Researcher: This site on a bacterial STAS/SEC14 domain-containing protein mixes exposed aromatic rings with acidic and basic side chains. How does an antibody Fv cover the rings while satisfying the charges?
Target: MPIKYSVSDDGHFINAVASGLVTAQEFIEYELAHAVDKRIRTPLYELLVIEPGAFRQIATEDISRVIEQRMDLPEPPVTHHCAIVVAESDYHAWDLAKFYEGMFRLHYPEVVIVFADPVTARIWLGMEKD
Starting Fv, with heavy chain (HC) and light chain (LC) each numbered sequentially: VH: EVQLQQSGPELVQPGASVKISCKTSGYPLTGFPLHWVKQSHGKSLEWIGGINTDTGKTSYKQSFKDKATLTVDKSSSTAYMELNSLTSEDSAVYYCATLLFRYWGQGTLVTVSA VL: DILLTQSPAILSVSPGERVSFSCRASQSVENLLHWFQQRINGSPRLLIEYATRLKSGIPSRFSGSGSGTDFTLTINSVESEDIADYYCQQSDELPFTFGSGTKLEIK

A model of the two together, with the target as the first chain:
Amino acid sequence: MPIKYSVSDDGHFINAVASGLVTAQEFIEYELAHAVDKRIRTPLYELLVIEPGAFRQIATEDISRVIEQRMDLPEPPVTHHCAIVVAESDYHAWDLAKFYEGMFRLHYPEVVIVFADPVTARIWLGMEKD
Amino acid sequence: EVQLQQSGPELVQPGASVKISCKTSGYPLTGFPLHWVKQSHGKSLEWIGGINTDTGKTSYKQSFKDKATLTVDKSSSTAYMELNSLTSEDSAVYYCATLLFRYWGQGTLVTVSA
Amino acid sequence: DILLTQSPAILSVSPGERVSFSCRASQSVENLLHWFQQRINGSPRLLIEYATRLKSGIPSRFSGSGSGTDFTLTINSVESEDIADYYCQQSDELPFTFGSGTKLEIK
């Protein structure tokens, strides 16, 4: 269960944790699940915590595939704000998160911000402290 | 296209310090980790360290912790590596690289005269 | 630190021959092994990432295989432009490490 997520009762908040070793396919499936999960409502506030090493097998080409596949989905949900939490020395995951941030800004109205600190990320999203 | 332009060759005396620059263009330096690699004559490539260009946090190979200092100037999109207390063992070509080694600078030759 | 051992140190082949480069890791790096080419006076150039993924723009005569501890870079039909040093590199853990290199010569 490499990416586990929950949706708040009102449907406006997603809490997700990527742990262990996430495959490119599992990452793509997580991203596409937002389009079909009926619990999700806009505006959407998403927190994704990437545990150290969890993304080390994902390449930038996999991020590009997500963008391409989301363009093909009918009526995709628009994530309004997404905070990605990554350890500062996890260079691979930081690189991918920044690539994700840049690519989504160019193609979608979603705002993606990379954080080193989960508390700061929650404040930015308007979430209660965990 | 991402491009990394390094400063020119350095000829220095033992005991001195040198500061090598790596200017990035085509994508903002801020946000993508940048790495430094040493290549001595007739030897393989050796990772020196990396810097998170958003936060300034550094990681070093243990053998370089007292030798190298990595910094970044976000306003000029330029990363720096300072090498201190130079000896002949520090004579090498030094590269910067980013995007997990997909893009490399042209290299900077450092020669420490005897 | 993860040691990457490349063999042989030198490969000398004729144009059009198939050649293979070996890289062995001192512990499993799963698929986090990458291959670089460095021509004389040039910077390293990424050829293969994640053991088997050919980087965009690299000729299809290059391929990579292996996982865990044993990895191979293959050139199906060597061309004169392939004269270079070839390095493997692991990204499984810090410090990142490179192999000792294999020099390709064309007869």

Modeller: All structures and outcomes here are predictions, and real binding may differ. Initially, HC loops cover target Y91, W94 and F99, while the LC meets the target's stretch from R56 to D62.

Researcher: What does LC R53->K do in CDR-L2?

Modeller: It is predicted to impair binding severely. Arginine forms a salt bridge with target D62, but with lysine the model cannot place the antibody reliably. The charge is unchanged, so arginine's reach or hydrogen-bonding geometry may matter.

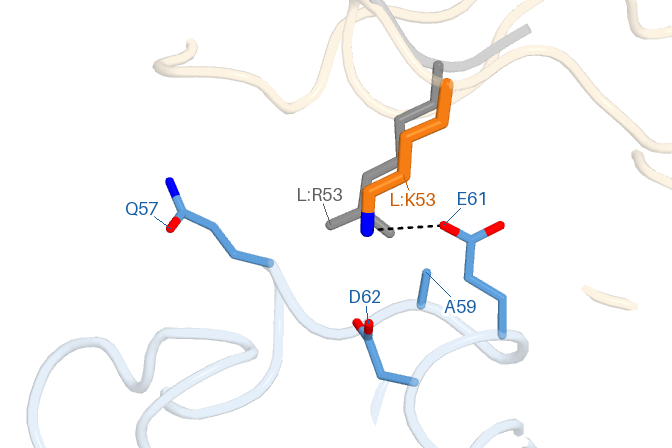
LC R53->K near target E61 and D62, with the old side chain gray, the new one orange and target residues blue. Each close-up shows one of several predicted models, with close polar atoms joined by dashes; a bond that most other predictions lack is treated as absent in the text.

Researcher: And HC G50->W, in CDR-H2?

Modeller: That comes out far behind in the prediction. Glycine's backbone hydrogen-bonds to target Y91, while tryptophan gives no dependable complex. A large ring probably cannot fit so close to that tyrosine.

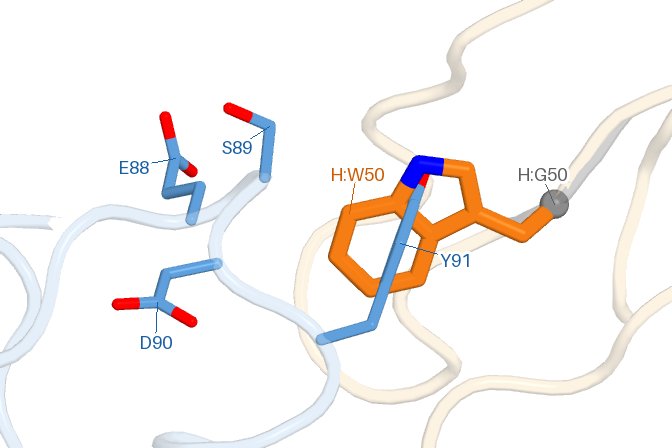
HC G50->W laid onto the earlier pose, near target S89, D90 and Y91.

Researcher: How about LC Y50->R, in CDR-L2?

Modeller: This edit is expected to enhance affinity and enters the running best. Arginine keeps tyrosine's hydrogen bonds to target H92 and the I58 backbone and adds one to the R56 backbone. Packing against target A59 and H92 goes, as does LC N31's against Q57. A long, flexible donor seems to suit this loop's backbone carbonyls.

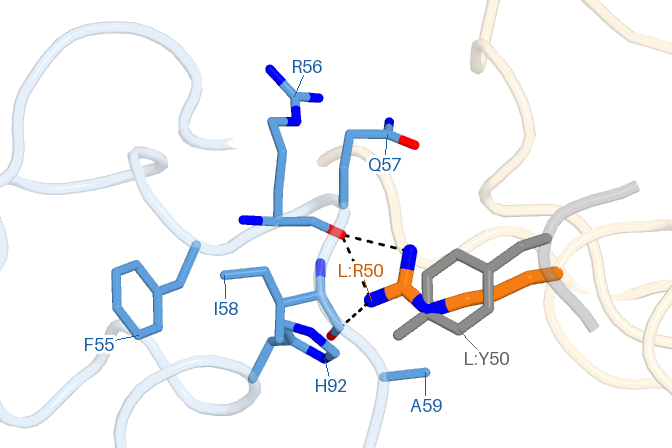
LC Y50->R beside target R56, Q57, I58 and H92.

Researcher: Next, what of HC L29->I with HC T55->K?

Modeller: The pair is far less likely to bind, by the model, and its placement is uncertain. In CDR-H1, L29 rests against target F99 and G102. In CDR-H2, T55 hydrogen-bonds to target E88 and lies against W94. Lysine might seem a good match for E88, but either edit could be upsetting a close fit.

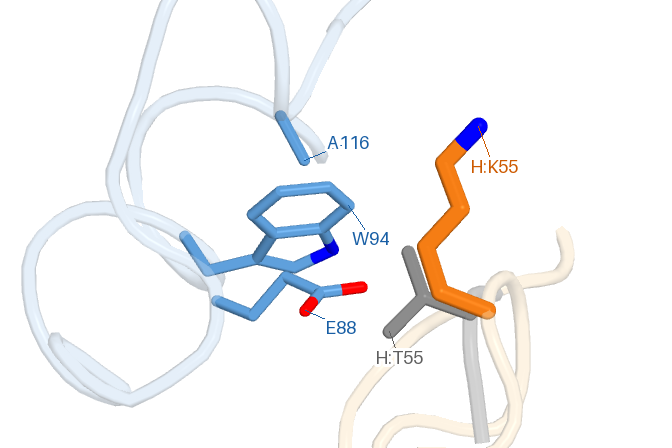
HC T55->K near target E88, W94 and A116.

Researcher: What happens with HC F32->Y and LC R50->D?

Modeller: A much weaker binder is expected, with no trustworthy pose. F32, in CDR-H1, lies against target D95, K98 and F99, where a hydroxyl may lack room. Aspartate cannot donate arginine's hydrogen bonds to the target backbone. The trial cannot separate these effects.

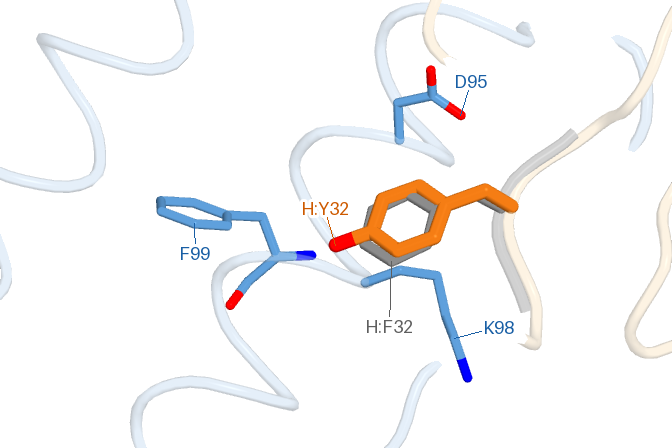
HC F32->Y against target D95, K98 and F99.

Researcher: And HC T30->E together with HC T55->N?

Modeller: They are predicted to impair binding greatly, leaving the complex unresolved. T30, in CDR-H1, only grazes target K98, while T55 engages E88 and W94. Both trials replacing T55 fall behind, which hints that threonine fits well, but each includes another edit.

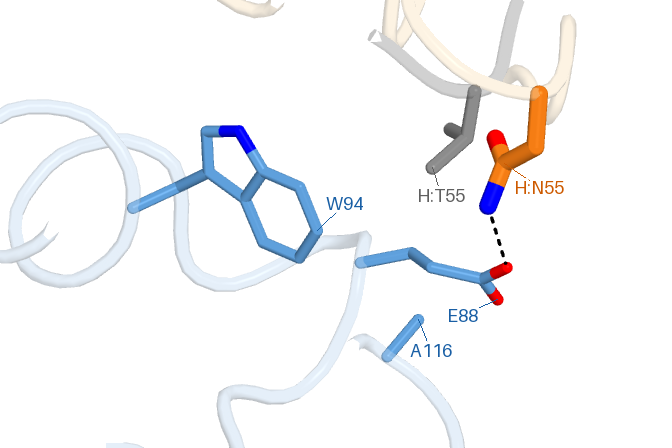
HC T55->N near target E88 and W94.

Researcher: What about LC F96->A, in CDR-L3?

Modeller: The prediction puts it far behind, without a settled pose. Phenylalanine packs against target Y91, and alanine probably leaves a gap there or loosens the neighbouring loops.

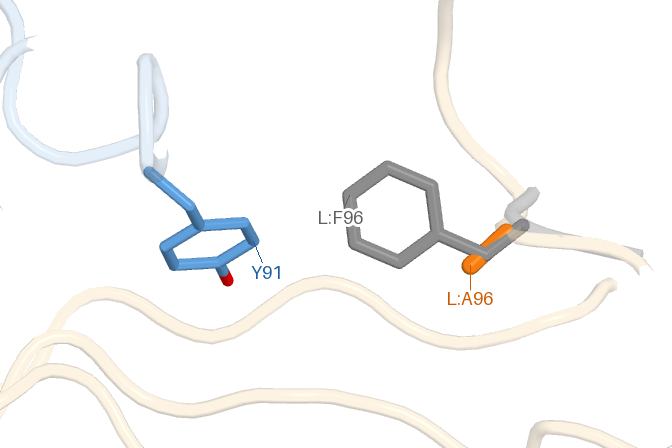
LC F96->A laid onto the earlier pose, beside target Y91.

Researcher: How does LC R50->Q compare?

Modeller: It is expected to reduce affinity. Glutamine keeps the bonds to the target's R56 and I58 backbone, but trades the H92 hydrogen bond and Q57 packing for packing on A59 and H92. The pose shifts, with HC contacts gained and lost, including F32's with target D95. Arginine's length and charge may both help.

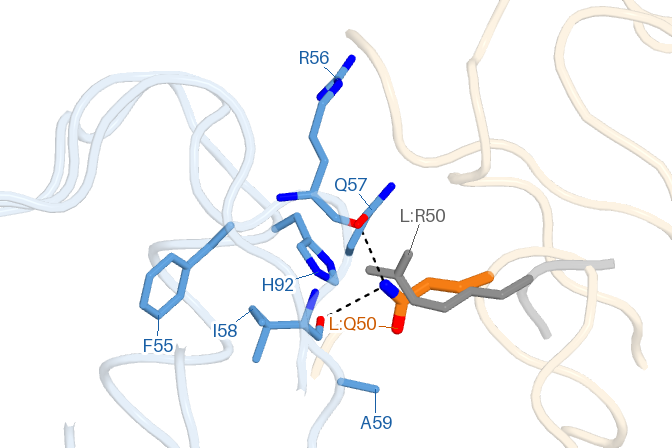
LC R50->Q beside target R56, I58, A59 and H92.

Researcher: And LC L94->N, in CDR-L3?

Modeller: By the model, binding becomes far less likely. Leucine lies against target Y91, whereas the asparagine variant has no reliable placement. A polar amide is probably poor cover for that ring.

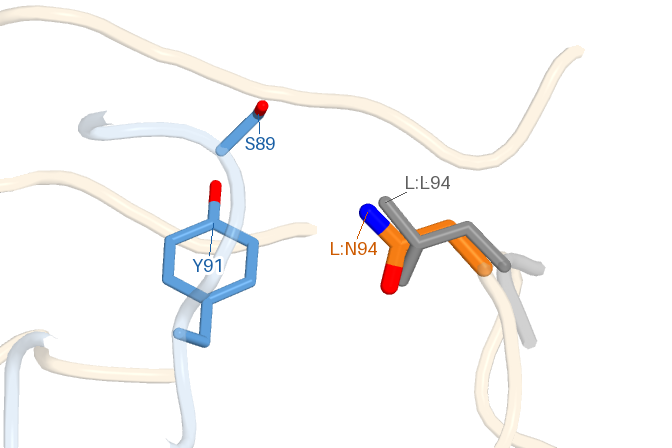
LC L94->N near target S89 and Y91.

Researcher: What does HC G50->P give?

Modeller: It gives what is expected to be a far weaker binder, with an uncertain pose. Proline restricts the backbone and lacks an amide hydrogen, which could disrupt glycine's bond to target Y91. As with tryptophan, space may also be short.

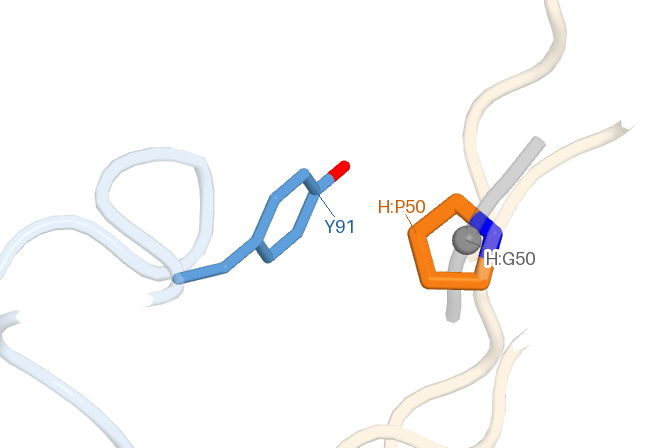
HC G50->P beside target Y91.

Researcher: And its neighbour, HC I51->L?

Modeller: That is predicted to impair binding sharply. Both residues only brush target Y91, so direct contact explains little. Elsewhere, HC N52 loses its bond to the target's E88 backbone, HC T55 leaves W94 and HC L29 leaves G102. Moving the side chain's branch point may reshape CDR-H2.

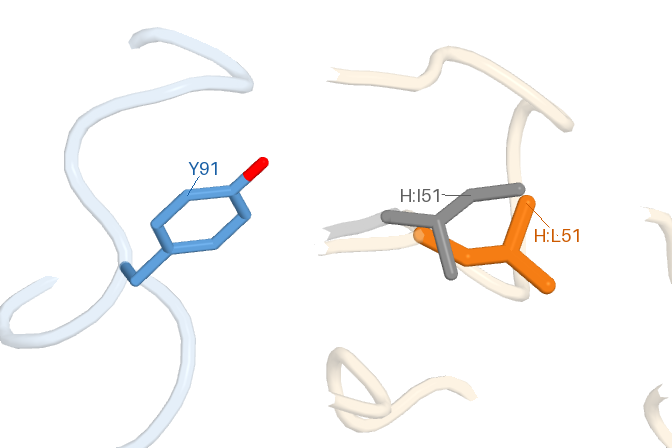
HC I51->L near target Y91.

Researcher: What about HC P33->S, in CDR-H1?

Modeller: Serine comes out ahead in the prediction and is carried forward. Proline packs against target Y91 and W94. Serine keeps the Y91 contact and hydrogen-bonds to D95 through both backbone and side chain, plausibly outweighing the lost W94 packing. HC R102 also gains a salt bridge with target E61 and LC R50 reaches A59, though LC E30 loses its bond to Q57.

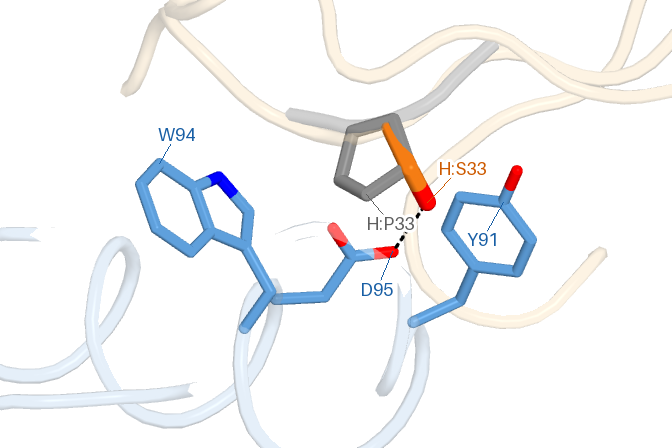
HC P33->S among target Y91, W94 and D95.

Researcher: How do HC P28->F and HC K57->F fare together?

Modeller: They are predicted to improve binding, and both join the running best. In CDR-H1, F28 meets target L106 as proline does. In CDR-H2, F57 extends lysine's packing on target E88 to S89. HC S59 gains a backbone bond to target Y91, while LC L94 and F96 lose contact with it. Broader nonpolar cover may help, but neither edit can be credited alone.

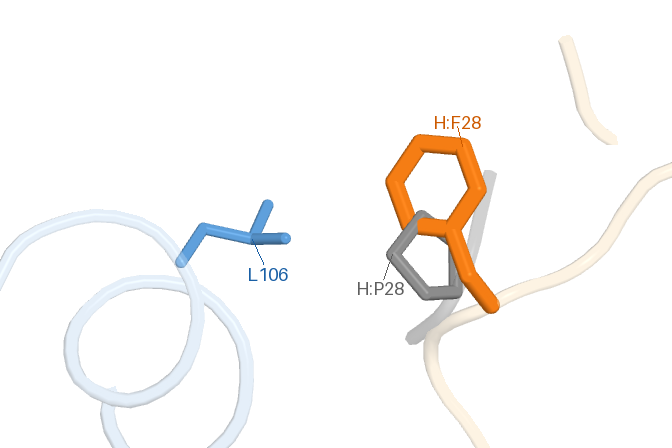
HC P28->F against target L106.

Researcher: What does HC I51->V do?

Modeller: Predicted binding is essentially unchanged, so isoleucine stays. Valine likewise just skims target Y91. Unlike leucine, it shares isoleucine's beta branch, which may preserve the loop's shape.

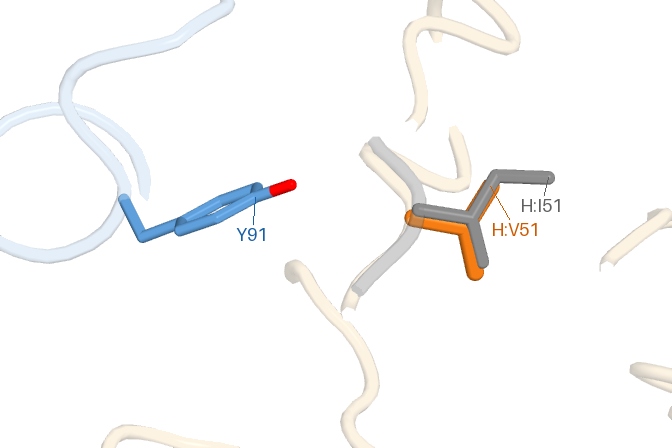
HC I51->V near target Y91.

Researcher: And HC I51->V combined with HC N52->D?

Modeller: This pair is expected to reduce affinity. Valine alone is neutral, which points to aspartate. Asparagine hydrogen-bonds to the target's E88 backbone and packs against W94. Aspartate keeps that packing and adds a hydrogen bond to W94, but loses the backbone bond and brings negative charge near E88, probably causing repulsion.

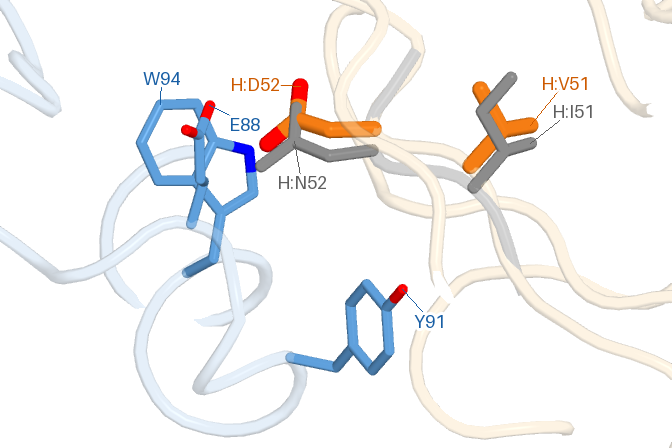
HC N52->D and I51->V near target E88, Y91 and W94.

Researcher: Which design is best overall, and what does this target want?

Modeller: The design with LC Y50->R and HC P33->S, P28->F and K57->F comes out far ahead of the start in the prediction, with a confidently modelled interface.
Its sequence: VH: EVQLQQSGPELVQPGASVKISCKTSGYFLTGFSLHWVKQSHGKSLEWIGGINTDTGFTSYKQSFKDKATLTVDKSSSTAYMELNSLTSEDSAVYYCATLLFRYWGQGTLVTVSA VL: DILLTQSPAILSVSPGERVSFSCRASQSVENLLHWFQQRINGSPRLLIERATRLKSGIPSRFSGSGSGTDFTLTINSVESEDIADYYCQQSDELPFTFGSGTKLEIK

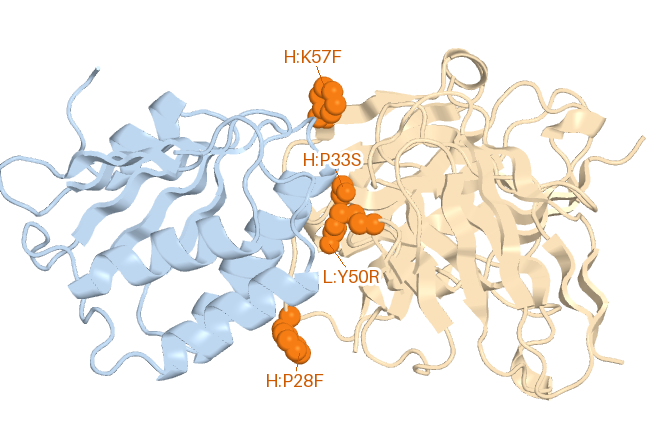
The final complex, with the target pale blue, the binder pale orange and side chains that differ from the start as orange spheres.

Modeller: The predictions favor arginine at LC 50 for the target backbone around I58, arginine at LC 53 for target D62, and serine at HC 33 for target D95. Around target Y91, they favor glycine at HC 50, a beta-branched residue at HC 51, and hydrophobic LC L94 and F96, although that pair's direct contact fades in the final design. Target E88 suits neutral HC N52. Phenylalanines at HC 28 and 57 are supported only jointly, and the case for keeping HC L29, F32 and T55 also rests on paired edits. The model argues against crowding Y91, placing an acid beside E88, and assuming that similar side chains, such as lysine and arginine or leucine and isoleucine, are interchangeable.